# Antibody variants against SecB

Target, the Microbacterium protein-export chaperone SecB (residues unprefixed): MSSYTIDSTAELVEHVSLSQIRVYETGSRAKSYDDLEASAVNFNLGYAERTEGRELEDRFRFVVETPSTDYLFELGAIYTLDLDAEIPQDVRIDFAERVGFMALFPYLREYLTSSAARLNRPGPLLDFVRPGDMKITESSPEADDADPASSV

Starting antibody Fv (heavy chain H:, light chain L:, each numbered sequentially): VH: EVQLVESGGGVVQPGGSLRLSCVASGFRFRLYGINWVRQAPGKGLEWVAFVWDFLNKRYYAESVRGRFTISRDDSKNTVFLQMDSLRPEDTAIYYCAKEGTWGVGGQASYFFDHWGQGTLVTVSS VL: QSALTQPASVSGSPGQSITISCTGTTSDIGRYNFISWYQQHPGKAPKAIIFDANKRPSGISNRFSGSKFGNTASLTISGLQAEDEADYYCAAYLNRGKYLFGGGTKVTVL

Folding the sequences together gives this model.
């Protein structure tokens, strides 16, 4: 008896419901006013996934440096499938890029804004992001020590 | 290239203190967790402590909580492990290890991608 | 401190495949792919050979592969060679910067 395989993000969307958004860790810290010009804006994003029975999770870790404030925000979007199916890794990654990230981005925007306000610092206003604008890639130990996350 | 160089090991009596250093280079020190991992003679690896300069986060194994203090010197890319109230079971090689990188839009990689060569701590009565 | 469970030793002949198990709980192994493997030759520092349960760092031979099923992670070394004789450790990330290692497995090449 063969298991069913979901072969595309479009098909996966038809079989999932967002069931929970779970926060794993947060943190924010204002920098002294003497340090406001010392840092560039850097945006580091990490991704982890989970499948467990009919649950699928896209878990993201946002590490954000700004001239005024540092932020950590790690959370996951948890989906429930309406059937038993295999989901190939390339489909899971494409889904995370187009759907999973987009589900969590408004939470990141709200967290940065509210945390900055509580710390009496300028809040970054994140611009809109279209589905697929963020790509999940493997880390490279041979990167030039440049901070590529600053471009996100 | 990423380098981690430990120092400060030595011989000490039970109840004594030592301070280990780990000098890091070749990566943005602020963005990655730095860990101490120890290995008793003829034994396996044991995670000891973690520091992440970003937001000044620090975590300890229960076996060392209250006796060991991890800290850093921002100006020198250096992590310290202050070990107080040392016991014979603390005898080990102490390794400094870098947590894996967080690429641009990359996968979170929770592992130790680079290790120092270690420094020996001997606690003998 | 509880360790992940590994066999104390595994042996094989040159050219064969061997598999090392690493067993834990749902919270340390089963739920996420936060599993890594380290090779340690005598007198040397450990070296990462697998991360994220089944991925290889740059420069690691494709003879090394990792997998996970339920609460057990596995390291497979195919085409066993003399230089593979070493100690092997699994590790799991437990959130908030904490890690847990397995007890280690000595691999002997016969």
């Amino acid at each position: 008896m063969s298991s069913y395989t979901i072969d595309s993000t479009a098909e996966l969307v038809e079989h999932v419901s967002l069931s929970q958004i779970r926060v794993y860790e947060t943190g924010s810290r204002a920098k002294s006013y003497d340090d406001l010009e010392a840092s560039a804006v850097n945006f580091n994003l990490g991704y982890a996934e989970r499948t467990e029975g009919r649950e699928l999770e896209d878990r993201f870790r946002f590490v954000v440096e700004t001239p005024s404030t540092d932020y950590l925000f790690e959370l996951g979007a948890i989906y429930t499938l309406d059937l038993d199916a295999e989901i190939p890794q390339d489909v899971r990654i494409d889904f995370a890029e187009r759907v999973g990230f987009m589900a969590l981005f408004p939470y990141l925007r709200e967290y940065l804004t509210s945390s900055a306000a509580r710390l009496n610092r300028p809040g970054p206003l994140l611009d809109f992001v279209r589905p697929g604008d963020m790509k999940i890639t493997e880390s490279s130990p041979e990167a030039d020590d440049a901070d590529p996350a600053s471009s996100v | 290239e990423v380098q981690l160089v430990e120092s400060g090991g030595g011989v000490v009596q039970p109840g004594g203190s030592l301070r280990l250093s780990c000098v890091a280079s070749g990566f943005r020190f602020r963005l990655y967790g730095i860990n101490w991992v120890r290995q008793a003679p003829g034994k396996g690896l044991e995670w000891v402590a973690f520091v992440w300069d970003f937001l000044n986060k620090r975590y300890y194994a229960e076996s060392v909580r209250g006796r060991f203090t991890i800290s850093r010197d921002d100006s020198k890319n250096t992590v310290f492990l202050q070990m107080d109230s040392l016991r014979p079971e603390d005898t080990a090689i102490y390794y400094c290890a870098k947590e894996g990188t967080w690429g641009v839009g990359g996968q979170a990689s929770y592992f130790f991608d680079h290790w120092g060569q270690g420094t020996l701590v001997t606690v003998s009565s | 401190q509880s360790a992940l469970t590994q066999p104390a030793s595994v042996s094989g002949s040159p050219g064969q495949s061997i598999t090392i198990s690493c067993t834990g709980t749902t919270s340390d192994i089963g739920r996420y792919n936060f599993i890594s493997w380290y090779q340690q030759h005598p007198g040397k520092a450990p070296k990462a050979i697998i991360f994220d349960a089944n991925k290889r760092p740059s420069g690691i031979s494709n003879r090394f592969s990792g997998s996970k099923f339920g609460n057990t992670a596995s390291l497979t070394i195919s085409g066993l060679q003399a230089e593979d004789e070493a100690d092997y450790y699994c590790a799991a990330y437990l959130n908030r910067g904490k890690y847990l290692f397995g007890g280690g497995t000595k691999v002997t090449v016969l």

All structures and outcomes here are computed rather than measured, so real binding may differ.

## 1. H:Tyr110Phe

Q: H:Tyr110 in CDR-H3 hydrogen-bonds to the target's Glu74. What happens without its hydroxyl?

A: The substitution is predicted to be tolerated, and the starting design remains the running best. Phenylalanine loses the bond and only grazes Arg61, suggesting the hydroxyl is dispensable.

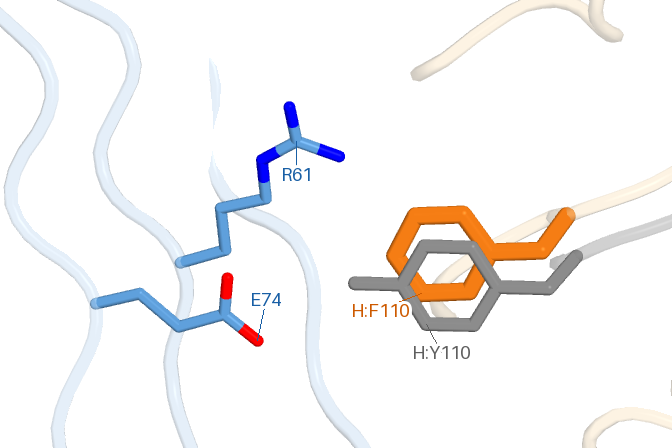
H:Tyr110Phe near Arg61 and Glu74, with the old side chain gray, the new one orange and target residues blue. Each close-up shows one of several predicted models, with close polar atoms joined by dashes; a bond that most other predictions lack is treated as absent in the text.

## 2. H:Arg28Val and L:Arg31Met

Q: H:Arg28 (CDR-H1) forms a salt bridge with Glu65, while L:Arg31 (CDR-L1) pairs with Glu52 and touches Arg50. What if both become hydrophobic?

A: The modelled interaction gets much weaker, and the variant is dropped. No reliable binding pose emerges. Losing both salt bridges may contribute, but neither substitution can be singled out.

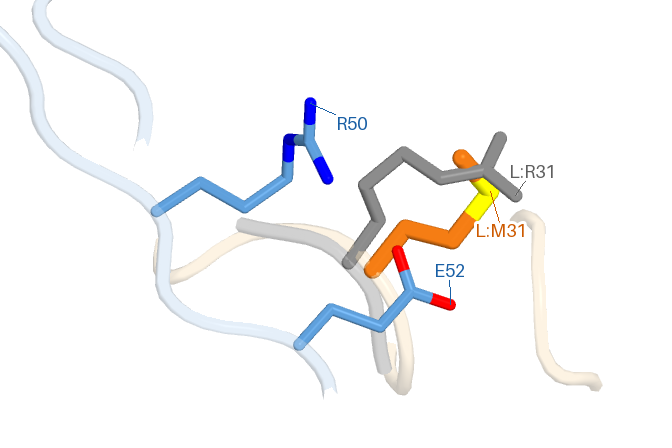
L:Arg31Met, overlaid on the earlier pose, with Arg50 and Glu52.

## 3. H:Leu55Tyr and H:Ala108Leu

Q: H:Leu55 (CDR-H2) lies against Gly27, Ser28, Arg29, Asp70 and Leu72. H:Ala108 (CDR-H3) touches Gly46 and makes a backbone hydrogen bond with Tyr47. How do larger side chains fare?

A: The pair is predicted to be advantageous and becomes the running best. Tyrosine covers Gly27, Asp70, Tyr71 and Leu72, while leucine keeps the backbone bond and adds packing against Tyr47 and Arg61. Either or both may fill space that the strand glycines leave open.

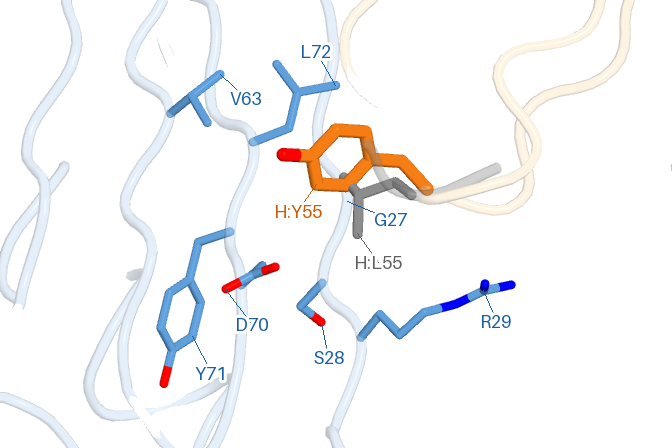
H:Leu55Tyr with Gly27, Asp70, Tyr71 and Leu72.

## 4. H:Arg28Lys and H:Asp53Ser

Q: H:Arg28 pairs with Glu65 and now touches Asp147, and H:Asp53 (CDR-H2) hydrogen-bonds through its backbone to Arg29. What do lysine and serine do?

A: The modelled interaction barely changes, so the running best stands. Lysine keeps the salt bridge and serine the backbone bond, which probably explains the similarity.

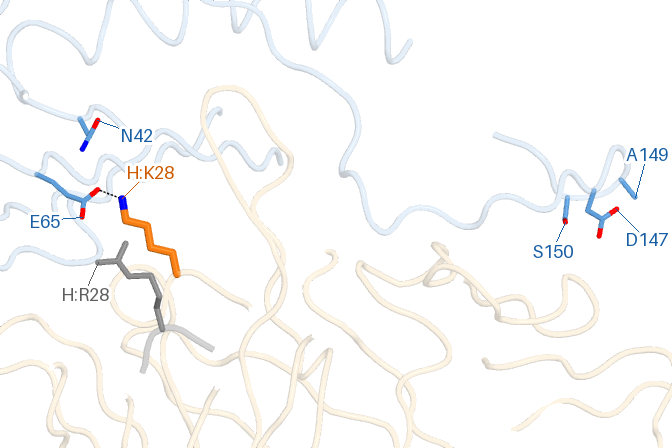
H:Arg28Lys with Glu65 and Asp147.

## 5. L:Tyr32Trp

Q: L:Tyr32 (CDR-L1) hydrogen-bonds to Tyr24, Glu57 and Arg59 and rests against Arg50 and Arg59. How does tryptophan compare?

A: The modelled interaction gets stronger, giving a new running best. The hydrogen bonds disappear, but the ring spreads across Ala48, Glu49, Arg50, Glu57 and Arg59. Broad packing over these mostly long side chains may compensate.

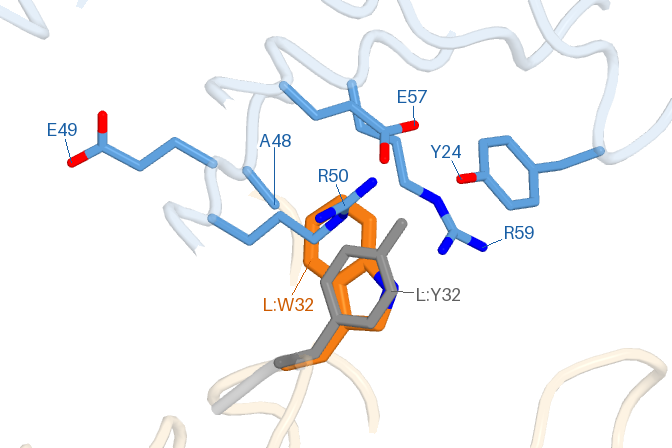
L:Tyr32Trp with Ala48, Glu49, Arg50, Glu57 and Arg59.

## 6. H:Gly105Tyr

Q: H:Gly105 in CDR-H3 bonds backbone to backbone with Thr137. What does adding a ring do?

A: Tyrosine is predicted to be tolerated and is not carried forward. The backbone pairing survives, with a further hydrogen bond to Thr137, so this contact seems not to require glycine.

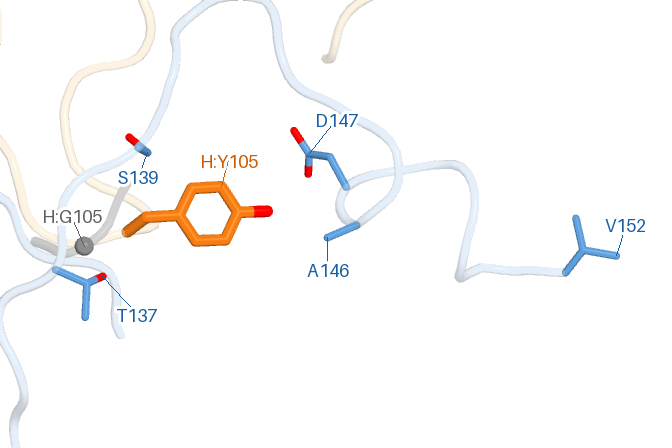
H:Gly105Tyr with Thr137 and Ser139.

## 7. H:Arg28Phe and H:Phe54Gly

Q: H:Arg28 contacts Glu65 and Asp147, and H:Phe54 (CDR-H2) leans on Asp70. What if the first gains a ring and the second loses one?

A: Predicted strength stays about level, and the running best is unchanged. The pose shifts, H:Phe28 finds no stable partner, and H:Gly54 only brushes Arg29 and Asp70. New packing by H:Tyr55 against Asp70 and H:Tyr59 against Glu25 may offset the losses.

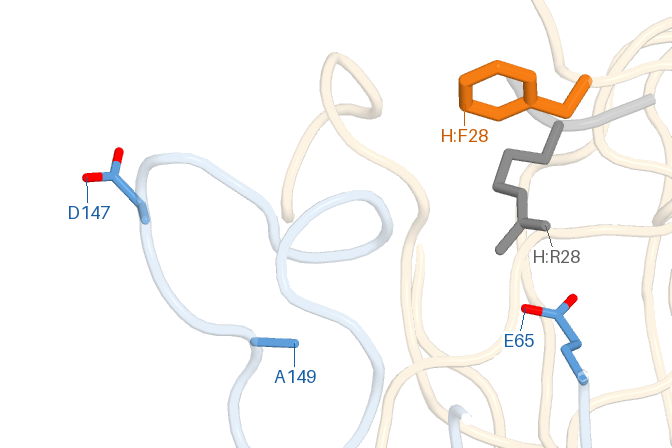
H:Arg28Phe with Glu65 and Asp147.

## 8. H:Tyr110Gly

Q: H:Tyr110 now lies against Arg61 and hydrogen-bonds to it and to Glu74. What follows from removing the whole side chain?

A: This is predicted to be severely damaging and is discarded. Glycine makes no lasting contact, the pose moves, and H:Trp52 leaves Arg61. Since phenylalanine was tolerated earlier, the ring probably matters, perhaps by bracing CDR-H3, which glycine would loosen.

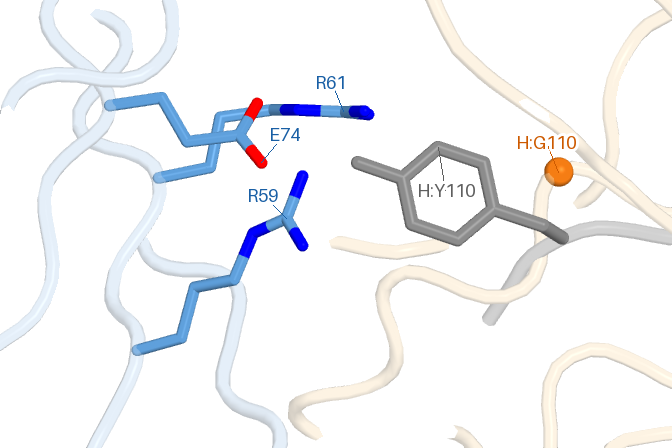
H:Tyr110Gly with Arg61 and Glu74.

## 9. H:Gly103Asp

Q: H:Gly103 in CDR-H3 just grazes Leu45. What does a negative charge do here?

A: Aspartate is predicted to be tolerated, leaving the running best in place. The pose shifts and the side chain has no consistent partner, so its charge probably stays in solvent.

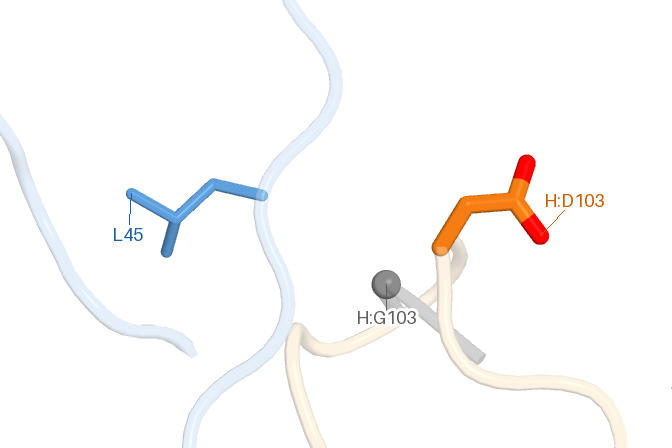
H:Gly103Asp near Leu45.

## 10. L:Trp32Phe

Q: L:Trp32 covers Ala48, Glu49, Arg50, Glu57 and Arg59. How does a smaller ring fare?

A: The modelled interaction holds steady, and tryptophan stays. Phenylalanine reaches the same residues, and neighbouring L:Arg31 gains a salt bridge with Glu55. Aromatic packing seems to matter more than ring size.

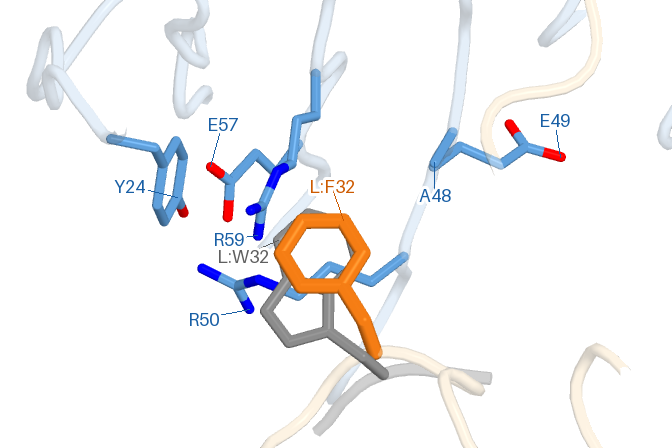
L:Trp32Phe with Ala48, Glu49, Arg50, Glu57 and Arg59.

## 11. H:Arg28Phe

Q: H:Arg28 pairs with Glu65 and touches Asp147. What does phenylalanine do as the only substitution?

A: It is predicted to be tolerated and is not kept. The ring makes no stable contact, so this salt bridge appears optional, perhaps because H:Arg30 can also pair with Glu65.

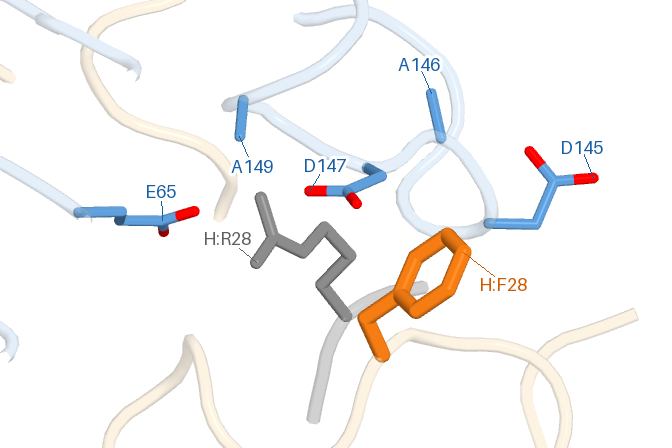
H:Arg28Phe with Glu65 and Asp147.

## 12. H:Trp52Glu

Q: H:Trp52 in CDR-H2 sits against Arg61 and Leu72. What happens with an acid in its place?

A: The modelled interaction becomes far weaker, so tryptophan is retained. Glutamate forms a salt bridge with Arg61 but lies close to Glu25. The pose shifts, and H:Tyr110 stops packing against Arg61. Lost hydrophobic cover and charge repulsion likely outweigh the new ion pair.

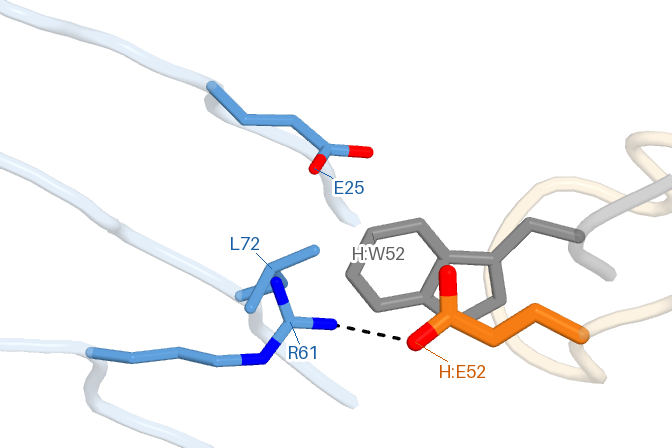
H:Trp52Glu with Glu25, Arg61 and Leu72.

## 13. H:Ser109Asn and L:Arg31Tyr

Q: H:Ser109 (CDR-H3) has no regular target contact, while L:Arg31 pairs with Glu52 and lies against the like-charged Arg50. What does replacing both do?

A: Together they are predicted to be tolerated, and neither is adopted. Asparagine also finds no partner, and tyrosine keeps only the packing with Arg50. Relief from repulsion may balance the lost salt bridge.

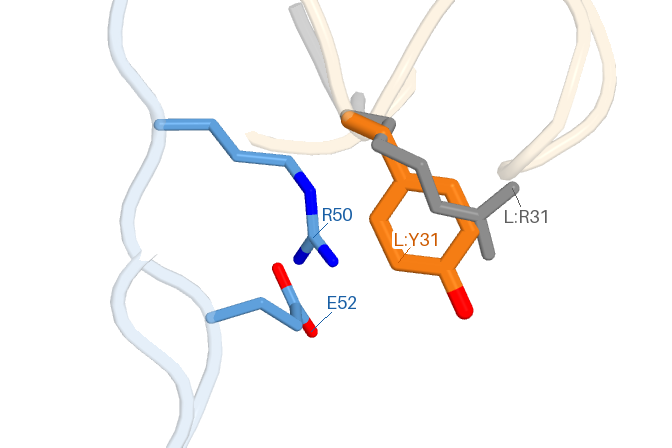
L:Arg31Tyr with Arg50 and Glu52.

## 14. H:Gly103Thr

Q: H:Gly103 makes only glancing contact with Leu45. How does a small, branched side chain fare?

A: Threonine is predicted to be advantageous, and this variant becomes the running best. It still only skims Leu45. Elsewhere, H:Phe54 gains contact with Glu65, and H:Tyr59 packs against Glu25 as H:Lys57 loses its salt bridge there. The contacts do not clearly explain the gain.

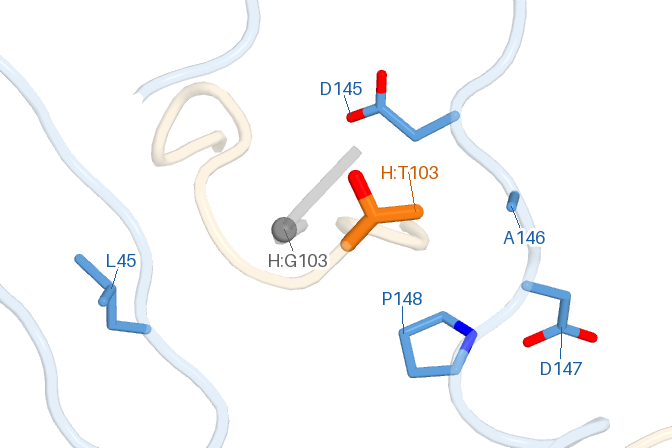
H:Gly103Thr with Leu45, Asp147 and Pro148.

## 15. L:Ser58Tyr

Q: L:Ser58 in CDR-L2 now lightly touches Glu142. What does tyrosine change?

A: Little changes in predicted strength, so serine stays. The pose shifts and the ring makes no lasting contact, suggesting a peripheral position.

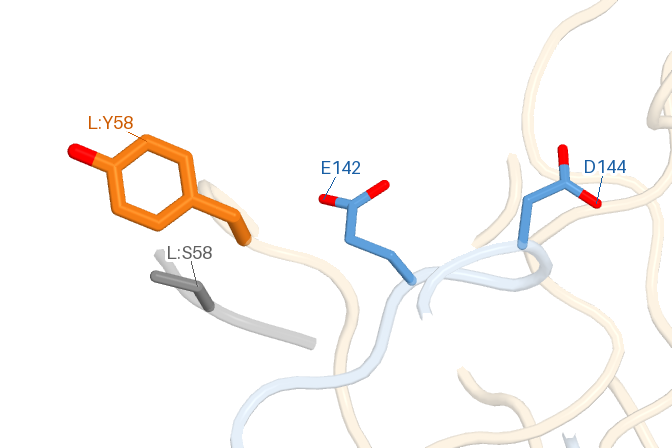
L:Ser58Tyr near Glu142 and Asp144.

## 16. H:Thr103Ser and L:Trp32Tyr

Q: H:Thr103 skims Leu45, and L:Trp32 covers Ala48, Glu49, Arg50, Glu57 and Arg59. What if the first shrinks and the second reverts?

A: The modelled interaction is about the same, and the running best stands. In a shifted pose, serine hydrogen-bonds to the Leu45 backbone, while tyrosine bonds to Glu57 and covers the rest of the patch. Tryptophan's earlier advantage may therefore depend on context, or serine may compensate.

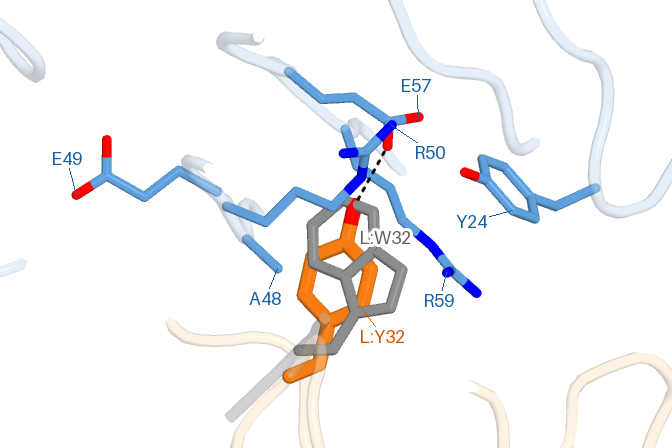
L:Trp32Tyr with Ala48, Glu49, Arg50, Glu57 and Arg59.

## What the predictions favor

The overall best is variant 14, carrying H:Leu55Tyr, H:Gly103Thr, H:Ala108Leu and L:Tyr32Trp. Its modelled interaction is much stronger than the starting design's, with a confidently predicted interface.

Final design: VH: EVQLVESGGGVVQPGGSLRLSCVASGFRFRLYGINWVRQAPGKGLEWVAFVWDFYNKRYYAESVRGRFTISRDDSKNTVFLQMDSLRPEDTAIYYCAKEGTWTVGGQLSYFFDHWGQGTLVTVSS VL: QSALTQPASVSGSPGQSITISCTGTTSDIGRWNFISWYQQHPGKAPKAIIFDANKRPSGISNRFSGSKFGNTASLTISGLQAEDEADYYCAAYLNRGKYLFGGGTKVTVL

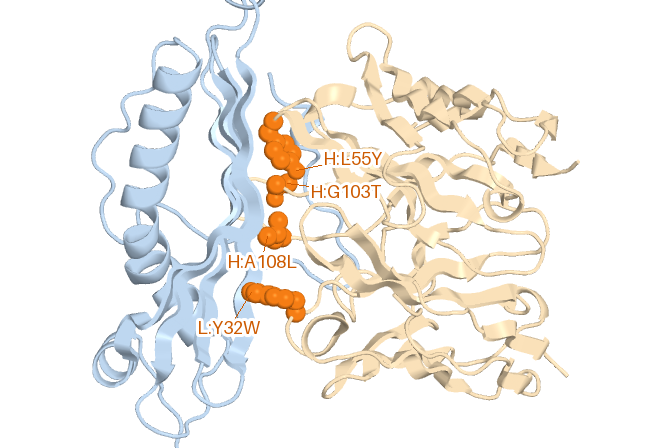
The final complex, with the target pale blue, the binder pale orange and substituted side chains as orange spheres.

The predictions favor large side chains lying across SecB's strands: tryptophan at H:52 over Leu72, an aromatic at H:110 near Arg61 and Glu74, and tryptophan or phenylalanine at L:32 over Arg50 and Arg59. Tyrosine at H:55 and leucine at H:108 are favored as a pair, and threonine at H:103 for unclear reasons. CDR-H3 also makes backbone hydrogen bonds with Leu45, Tyr47 and Thr137.

Positions H:28, H:105 and L:58 look permissive, and the salt bridges from H:28 and L:31 each seem dispensable in the variants tried. The predictions argue against glycine at H:110, an acid at H:52 near Glu25, and combining H:Arg28Val with L:Arg31Met.